# A nanobody against the helix and strand surface of an ArsR-type protein

The surface covered by the binder ran along a helix of an HTH arsR-type domain-containing protein from Anaerolineaceae, around the turn at its end and across the neighbouring strands. The binder was a nanobody (VHH) of 121 residues. All structures and binding outcomes described here were computed rather than measured.

Target sequence: MPENDLKPVFDVNDLQTMKVLVSRLRLKVLRVLIDQPSTIREVARELNIPPNRLYYHFSLLEQCGAIRVVETRLIAGILENRYRAVARKYQVKPDLLEEELGENTPVAKQSSLPSVEQEKSL

Starting nanobody: QVQLVESGGGLVQAGGSLRLSCAASGFTLSNYSVRWYRQAPGKEREWVAAISAIGGHTYYADSVKGRFTISRDNAKNTVYLQMNSLKPEDTAVYYCNVKVPRPGYPPDTYWGQGTQVTVSA

The two are predicted to dock like this:
Amino acid sequence: MPENDLKPVFDVNDLQTMKVLVSRLRLKVLRVLIDQPSTIREVARELNIPPNRLYYHFSLLEQCGAIRVVETRLIAGILENRYRAVARKYQVKPDLLEEELGENTPVAKQSSLPSVEQEKSL
Amino acid sequence: QVQLVESGGGLVQAGGSLRLSCAASGFTLSNYSVRWYRQAPGKEREWVAAISAIGGHTYYADSVKGRFTISRDNAKNTVYLQMNSLKPEDTAVYYCNVKVPRPGYPPDTYWGQGTQVTVSA
Repeated sequence: MPENDLKPVFDVNDLQTMKVLVSRLRLKVLRVLIDQPSTIREVARELNIPPNRLYYHFSLLEQCGAIRVVETRLIAGILENRYRAVARKYQVKPDLLEEELGENTPVAKQSSLPSVEQEKSL
Repeated sequence: QVQLVESGGGLVQAGGSLRLSCAASGFTLSNYSVRWYRQAPGKEREWVAAISAIGGHTYYADSVKGRFTISRDNAKNTVYLQMNSLKPEDTAVYYCNVKVPRPGYPPDTYWGQGTQVTVSA
């Protein structure tokens, strides 16, 4: 069933996405999420690391669209997301570097993940 | 002040359409993935749709695939949820959600106040 929901390939079309995926830890997270839908705590257990080390990495993977939420549960008043990889393979488009060096304008984001100065009051 | 404000809810007959908006102030929404959730009376809040910050990838819960479309307009700092072919079971308060990553810490999580969608038979 999970395999039927995965597309065969996620094409990496921009350098910002490539930077997210060129990380040993984020690739380990992806490998777990290719195998099965998992919460951050479940992946942390699988990888034998504290969950706090994974929050930022899940955020980055989600920001580039490499993973998605597939289920949500309410645990002790807090929503807990279950994630899944979106594809079986993640591959770099063959001419990505040529596009990034100015032949085209495929890079939509020059940026970045700047921290936004924010208050928690809403 | 950082805020998310949903709008566009209302009463509509089954088969109808509504377009929800999630407008952000105090931060640049295009830097972040945006999610829509909904909560029907007596039920837990459930994820509905998401749009990524990079690449514009969109994802949907099975219950809404083919009927709902998430999009963003970065010039207006706004994300939309176009809801077509509405059914009574789509009746809920709809919320948008953004998580702002913080290296080494849990992300800051922001919710809007919600907008009511009511679909009559």

Residues were numbered sequentially along each chain, not by an antibody scheme. In the starting model, the nanobody's CDR3 lay over target Y55, Y56 and S59, while CDR1 and CDR2 gathered around the helix end, from target E62 to G65. The framework met the strands at target V69, T72, L74, L79 and N81. In each round, a script made a replacement in the working design, the best design up to that point, and the variant was compared with it.

## The CDR loops around the target helix

In round 1, I54R was predicted to weaken binding greatly. Binder I54, in CDR2, had rested against target Q16, Q63 and C64 and shared a main-chain hydrogen bond with Q63. The arginine variant gave no reliable binding arrangement, so its contacts could not be read. A long, charged side chain probably fitted poorly where a compact hydrophobic one had sat. Isoleucine was retained.

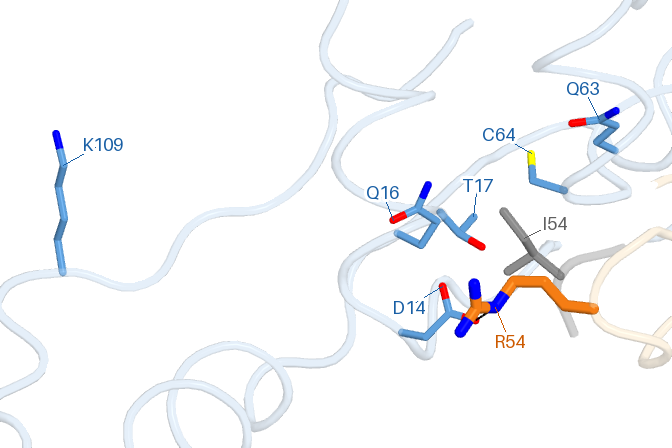
The I54R replacement near target Q16, Q63 and C64, with the old side chain in gray, the new one in orange and target residues in blue. In every panel, a dashed line is a polar contact in that particular model; some don't hold up in repeat predictions, and the text doesn't count them.

Round 2 introduced P101N, which was predicted to destabilize the complex severely. This CDR3 proline had lain along the helix against target Y56, S59 and Q63, and with asparagine the nanobody could not be placed with confidence. Proline offers both a nonpolar ring and a restricted backbone, and losing either may have mattered. The replacement was discarded.

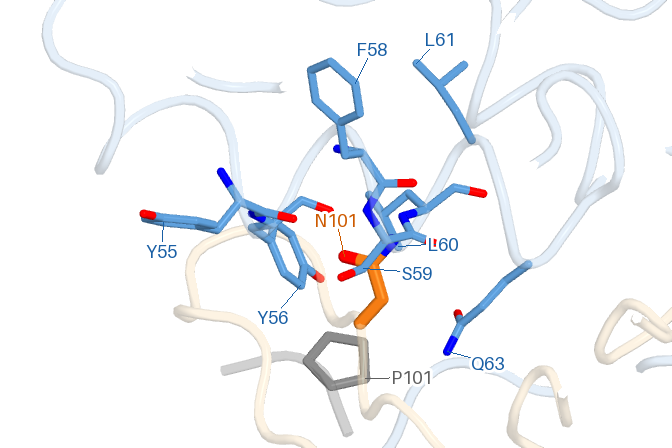
The P101N variant laid onto the earlier design's pose, beside target Y56, S59 and Q63.

S33A, in round 3, was predicted to strengthen binding. The CDR1 serine had formed a hydrogen bond to the backbone of target E62. Alanine instead sat against target E62 and Q63, while binder I54 lost its packing with Q63. The result suggested that a small nonpolar group suited this close approach to the helix better than a hydroxyl, which must shed water to enter an interface. S33A entered the working design.

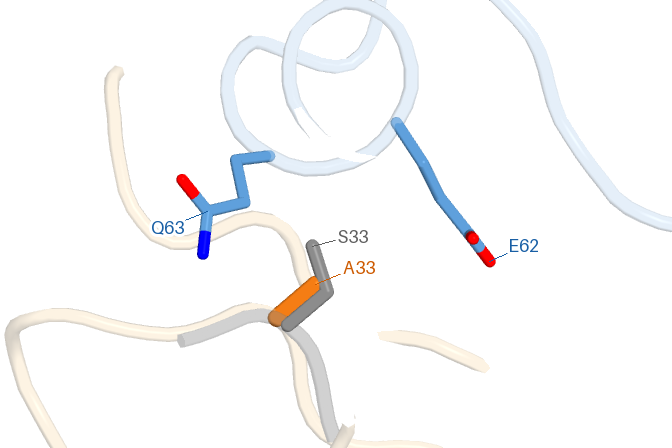
The S33A replacement beside target E62 and Q63.

The round 4 variant, H57I, was predicted to bind much worse. Binder H57, in CDR2, had leaned on target F10 and G65, and no dependable complex emerged with isoleucine. A flat ring can lie close to a phenylalanine and to the exposed backbone of a glycine, a fit that a branched side chain perhaps could not reproduce. Histidine stayed.

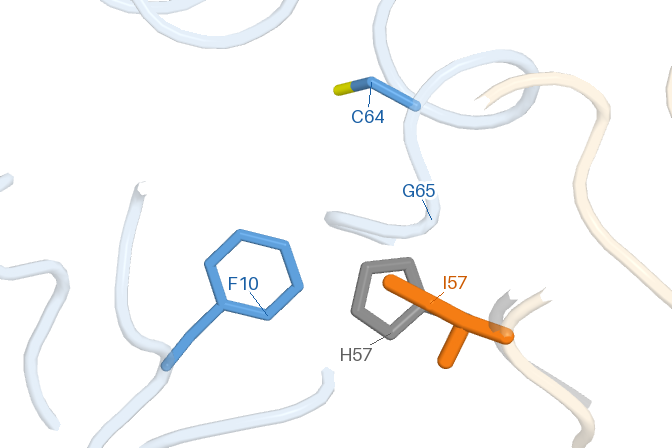
The H57I replacement with target F10, C64 and G65.

## The CDR1 rim and the CDR2 face

Round 5 tested L29I, which was predicted to leave binding about the same. Neither leucine nor isoleucine at this CDR1 position made a persistent contact with the target, consistent with a neutral exchange of similar side chains outside the interface. The working design kept leucine.

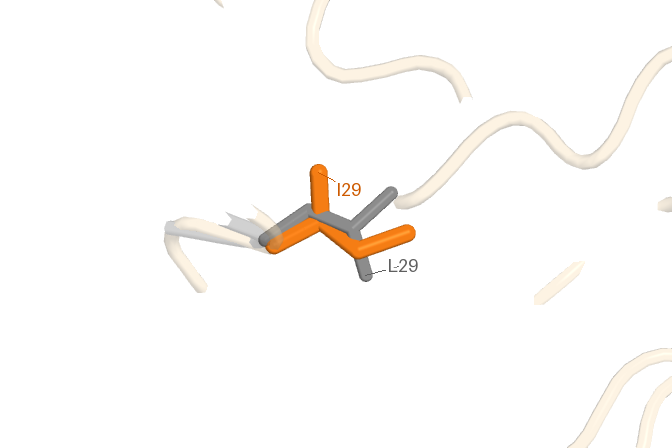
The L29I replacement, with no target residue close enough to be drawn.

In round 6, Y32W was predicted to make little difference to the stability of the complex. The binder's tyrosine had only grazed target Q63, and tryptophan did the same. Neighbouring binder A33 gained a backbone hydrogen bond to Q63 without evident benefit. The rim appeared to have room for a larger aromatic ring, but the replacement was not carried forward.

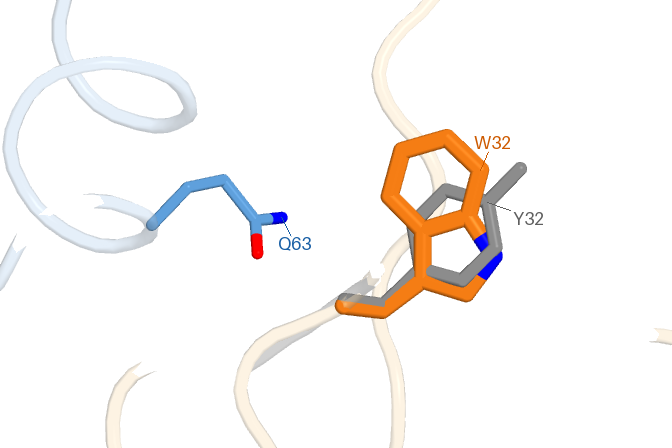
The Y32W replacement next to target Q63.

Y59L, in round 7, was predicted to diminish binding sharply. Binder Y59, in CDR2, had hydrogen-bonded to the backbone of target G65 and lain against G65, R68 and V86. The position of the leucine variant on the target was uncertain. Leucine lacks both the hydroxyl and the broad ring, and this round could not separate the two losses. Tyrosine was kept.

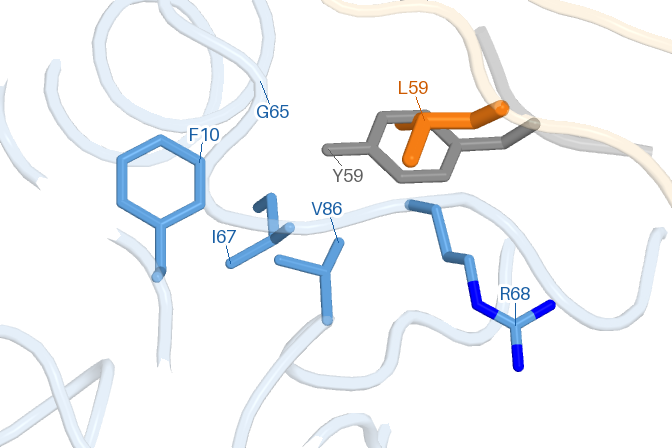
The Y59L replacement among target G65, R68 and V86.

Round 8 introduced I54L, and the variant was predicted to bind worse. Isoleucine had fitted against target Q16 and C64 and held its main-chain hydrogen bond to Q63, whereas leucine merely brushed Q16. Elsewhere, binder P101 gained contact with target L60, and binder A33 lost its packing with target E62. Because these isomers are similarly hydrophobic, the loss pointed to shape, probably isoleucine's branch next to the backbone. The replacement was dropped.

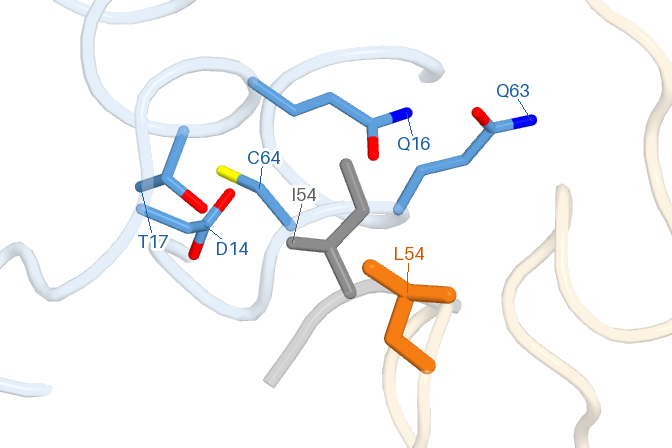
The I54L replacement near target Q16, Q63 and C64.

In round 9, Y32R was predicted to destabilize the complex greatly. Binder Y32 had made only glancing contact with target Q63, yet arginine left the nanobody without a credible placement. That contact did not explain so large an effect. Since tryptophan had been tolerated, an aromatic ring may have supported the loop's shape, or a positive charge may have been unwelcome there. Tyrosine remained.

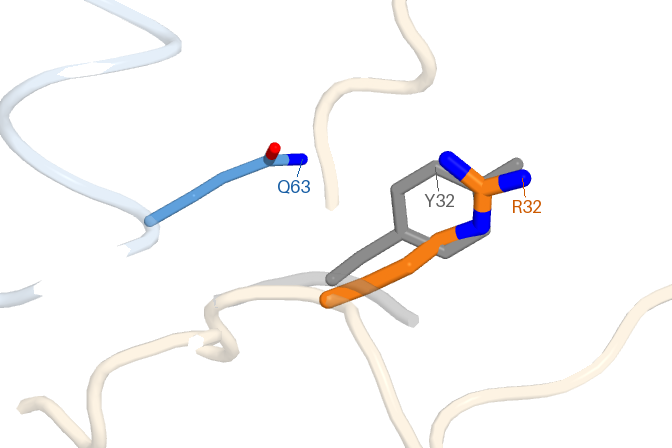
The Y32R variant laid onto the earlier design's pose, next to target Q63.

## CDR3 and the target's helix tyrosines

P103K, in round 10, was predicted to leave binding essentially unchanged. Binder P103 had rested on target Y56, and lysine preserved that contact, plausibly through the hydrocarbon part of its side chain. The proline ring therefore seemed dispensable here, although the replacement was not adopted.

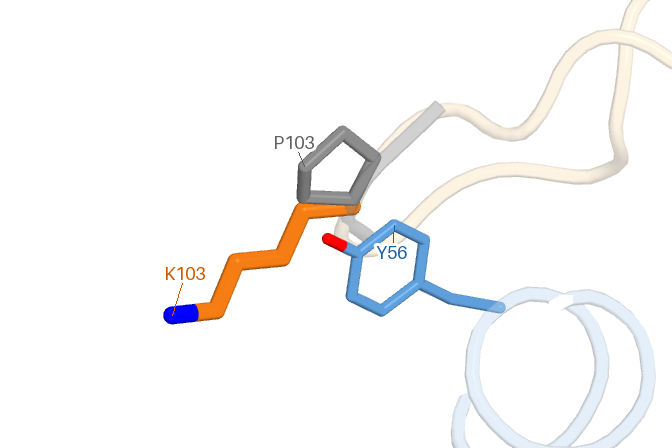
The P103K replacement beside target Y56.

Round 11 tested P107L, which was predicted to weaken binding severely. Binder P107 had sat against target Y55, and the leucine variant yielded no trustworthy arrangement. Proline rings pack well against aromatic faces and also constrain loops, so leucine may have disturbed the local fit, the shape of CDR3 or both. Proline was retained.

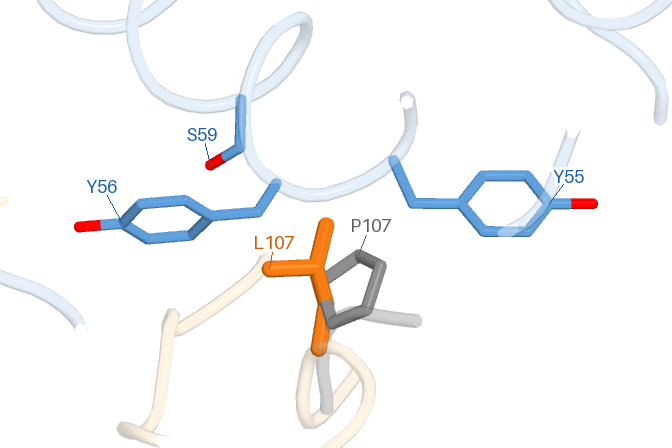
The P107L replacement with target Y55, Y56 and S59.

In round 12, P103E was predicted to boost binding. The binder's new glutamate lay against target Y56, as proline and lysine had, so the contacts did not account for the gain. Because lysine had been neutral, negative charge was a more plausible cause than removal of the proline, though no salt bridge appeared at this position. P103E joined S33A in the working design.

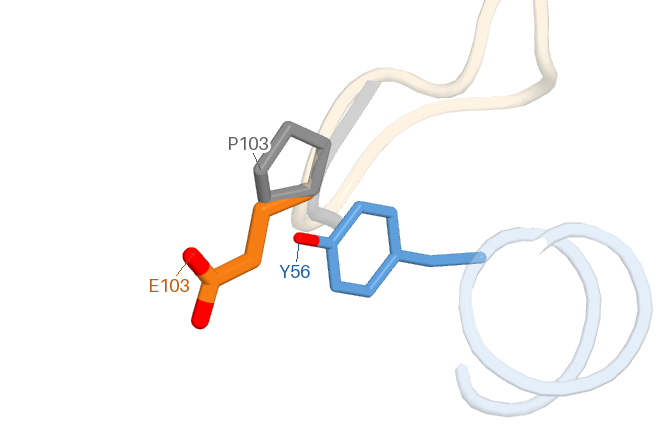
The P103E replacement beside target Y56.

## The helix end and the adjoining strands

The round 13 replacement, S52Q, was predicted to diminish binding greatly. Binder S52, in CDR2, had lightly touched target E62, Q63, C64 and G65, and with glutamine no well-defined complex was obtained. The serine's nearness to this whole stretch suggested a tight space that a longer side chain would crowd. Serine stayed.

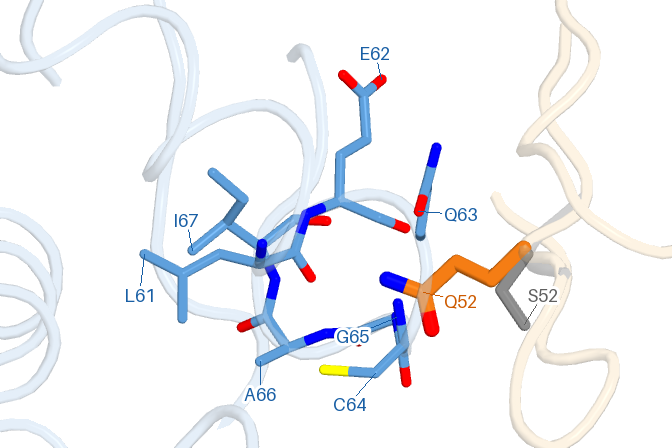
The S52Q variant laid onto the earlier design's pose, near target E62, Q63, C64 and G65.

Round 14 applied I54L to the updated working design, and it was again predicted to weaken binding. Leucine gave up isoleucine's packing with target Q16 and C64 and the main-chain bond to Q63, leaving only a faint touch on Q16. Binder R35 and P101 gained packing with target E62 and L60, respectively, while binder H57 lost its contact with target G65. The preference for isoleucine thus held with or without P103E, and I54 was kept.

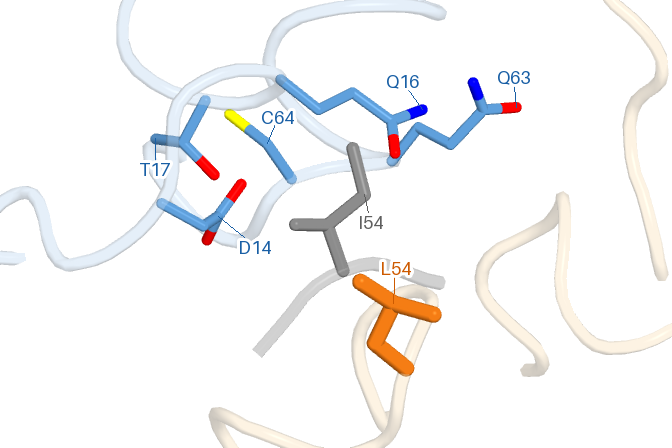
The I54L replacement with target D14, Q16, T17, Q63 and C64.

In round 15, K99L was predicted to stabilize the complex greatly. The lysine, at the base of CDR3, had only skimmed target Q63, N81 and Y83, and leucine skimmed Y83 alone. Binder R35 gained a hydrogen bond to target Y83, while binder A33 lost its packing with target Q63. Since leucine made so little contact, the benefit was probably indirect. Removing a positive charge with no acidic partner on the target may have lowered the cost of burial and let R35 settle against Y83. K99L was carried forward.

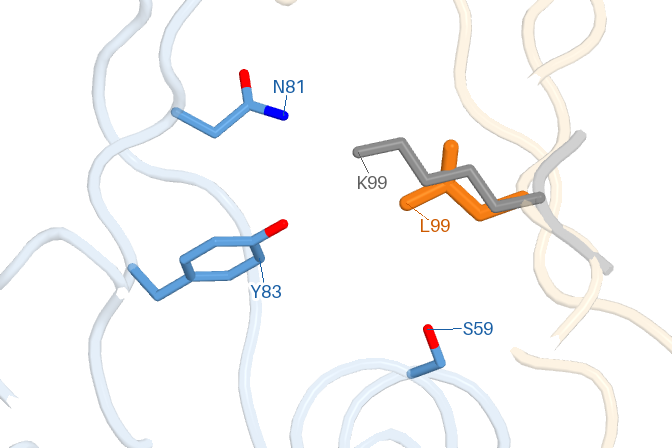
The K99L replacement near target S59, N81 and Y83.

## The whole interface

The best design overall carried S33A/K99L/P103E. It was predicted to bind far better than the starting nanobody, and its interface was modelled with confidence.

Final nanobody: QVQLVESGGGLVQAGGSLRLSCAASGFTLSNYAVRWYRQAPGKEREWVAAISAIGGHTYYADSVKGRFTISRDNAKNTVYLQMNSLKPEDTAVYYCNVLVPREGYPPDTYWGQGTQVTVSA

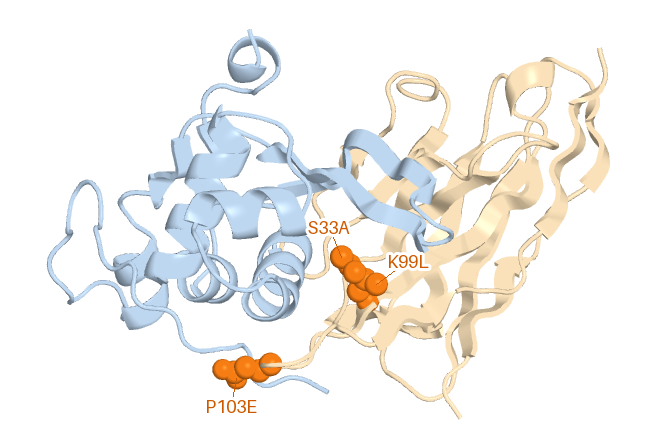
The whole final complex, with the target in pale blue, the binder in pale orange and the side chains changed by S33A/K99L/P103E as orange spheres.

In the final model, binder R35 formed a salt bridge with target E62 alongside its hydrogen bond to Y83. On the strands, binder Y37 met target T72 and N81, binder E44 met L74, binder W47 met R68 and V69, and binder W111 met L79. These positions were never varied, nor was binder P106 against target Y55, so their importance could only be inferred from contacts.

Around the helix end, the predictions favored a closely fitted binder: isoleucine at 54, histidine at 57 and tyrosine at 59, with small residues at 33 and 52, alanine and serine respectively. Along the helix, they favored prolines at binder positions 101 and 107 and glutamate at 103. They preferred leucine to lysine at 99 and accepted tyrosine or tryptophan at 32. They argued against arginine at binder positions 32 and 54, added bulk at 52, loss of the rings at 57, 59, 101 and 107, and even the conservative exchange of isoleucine for leucine at 54.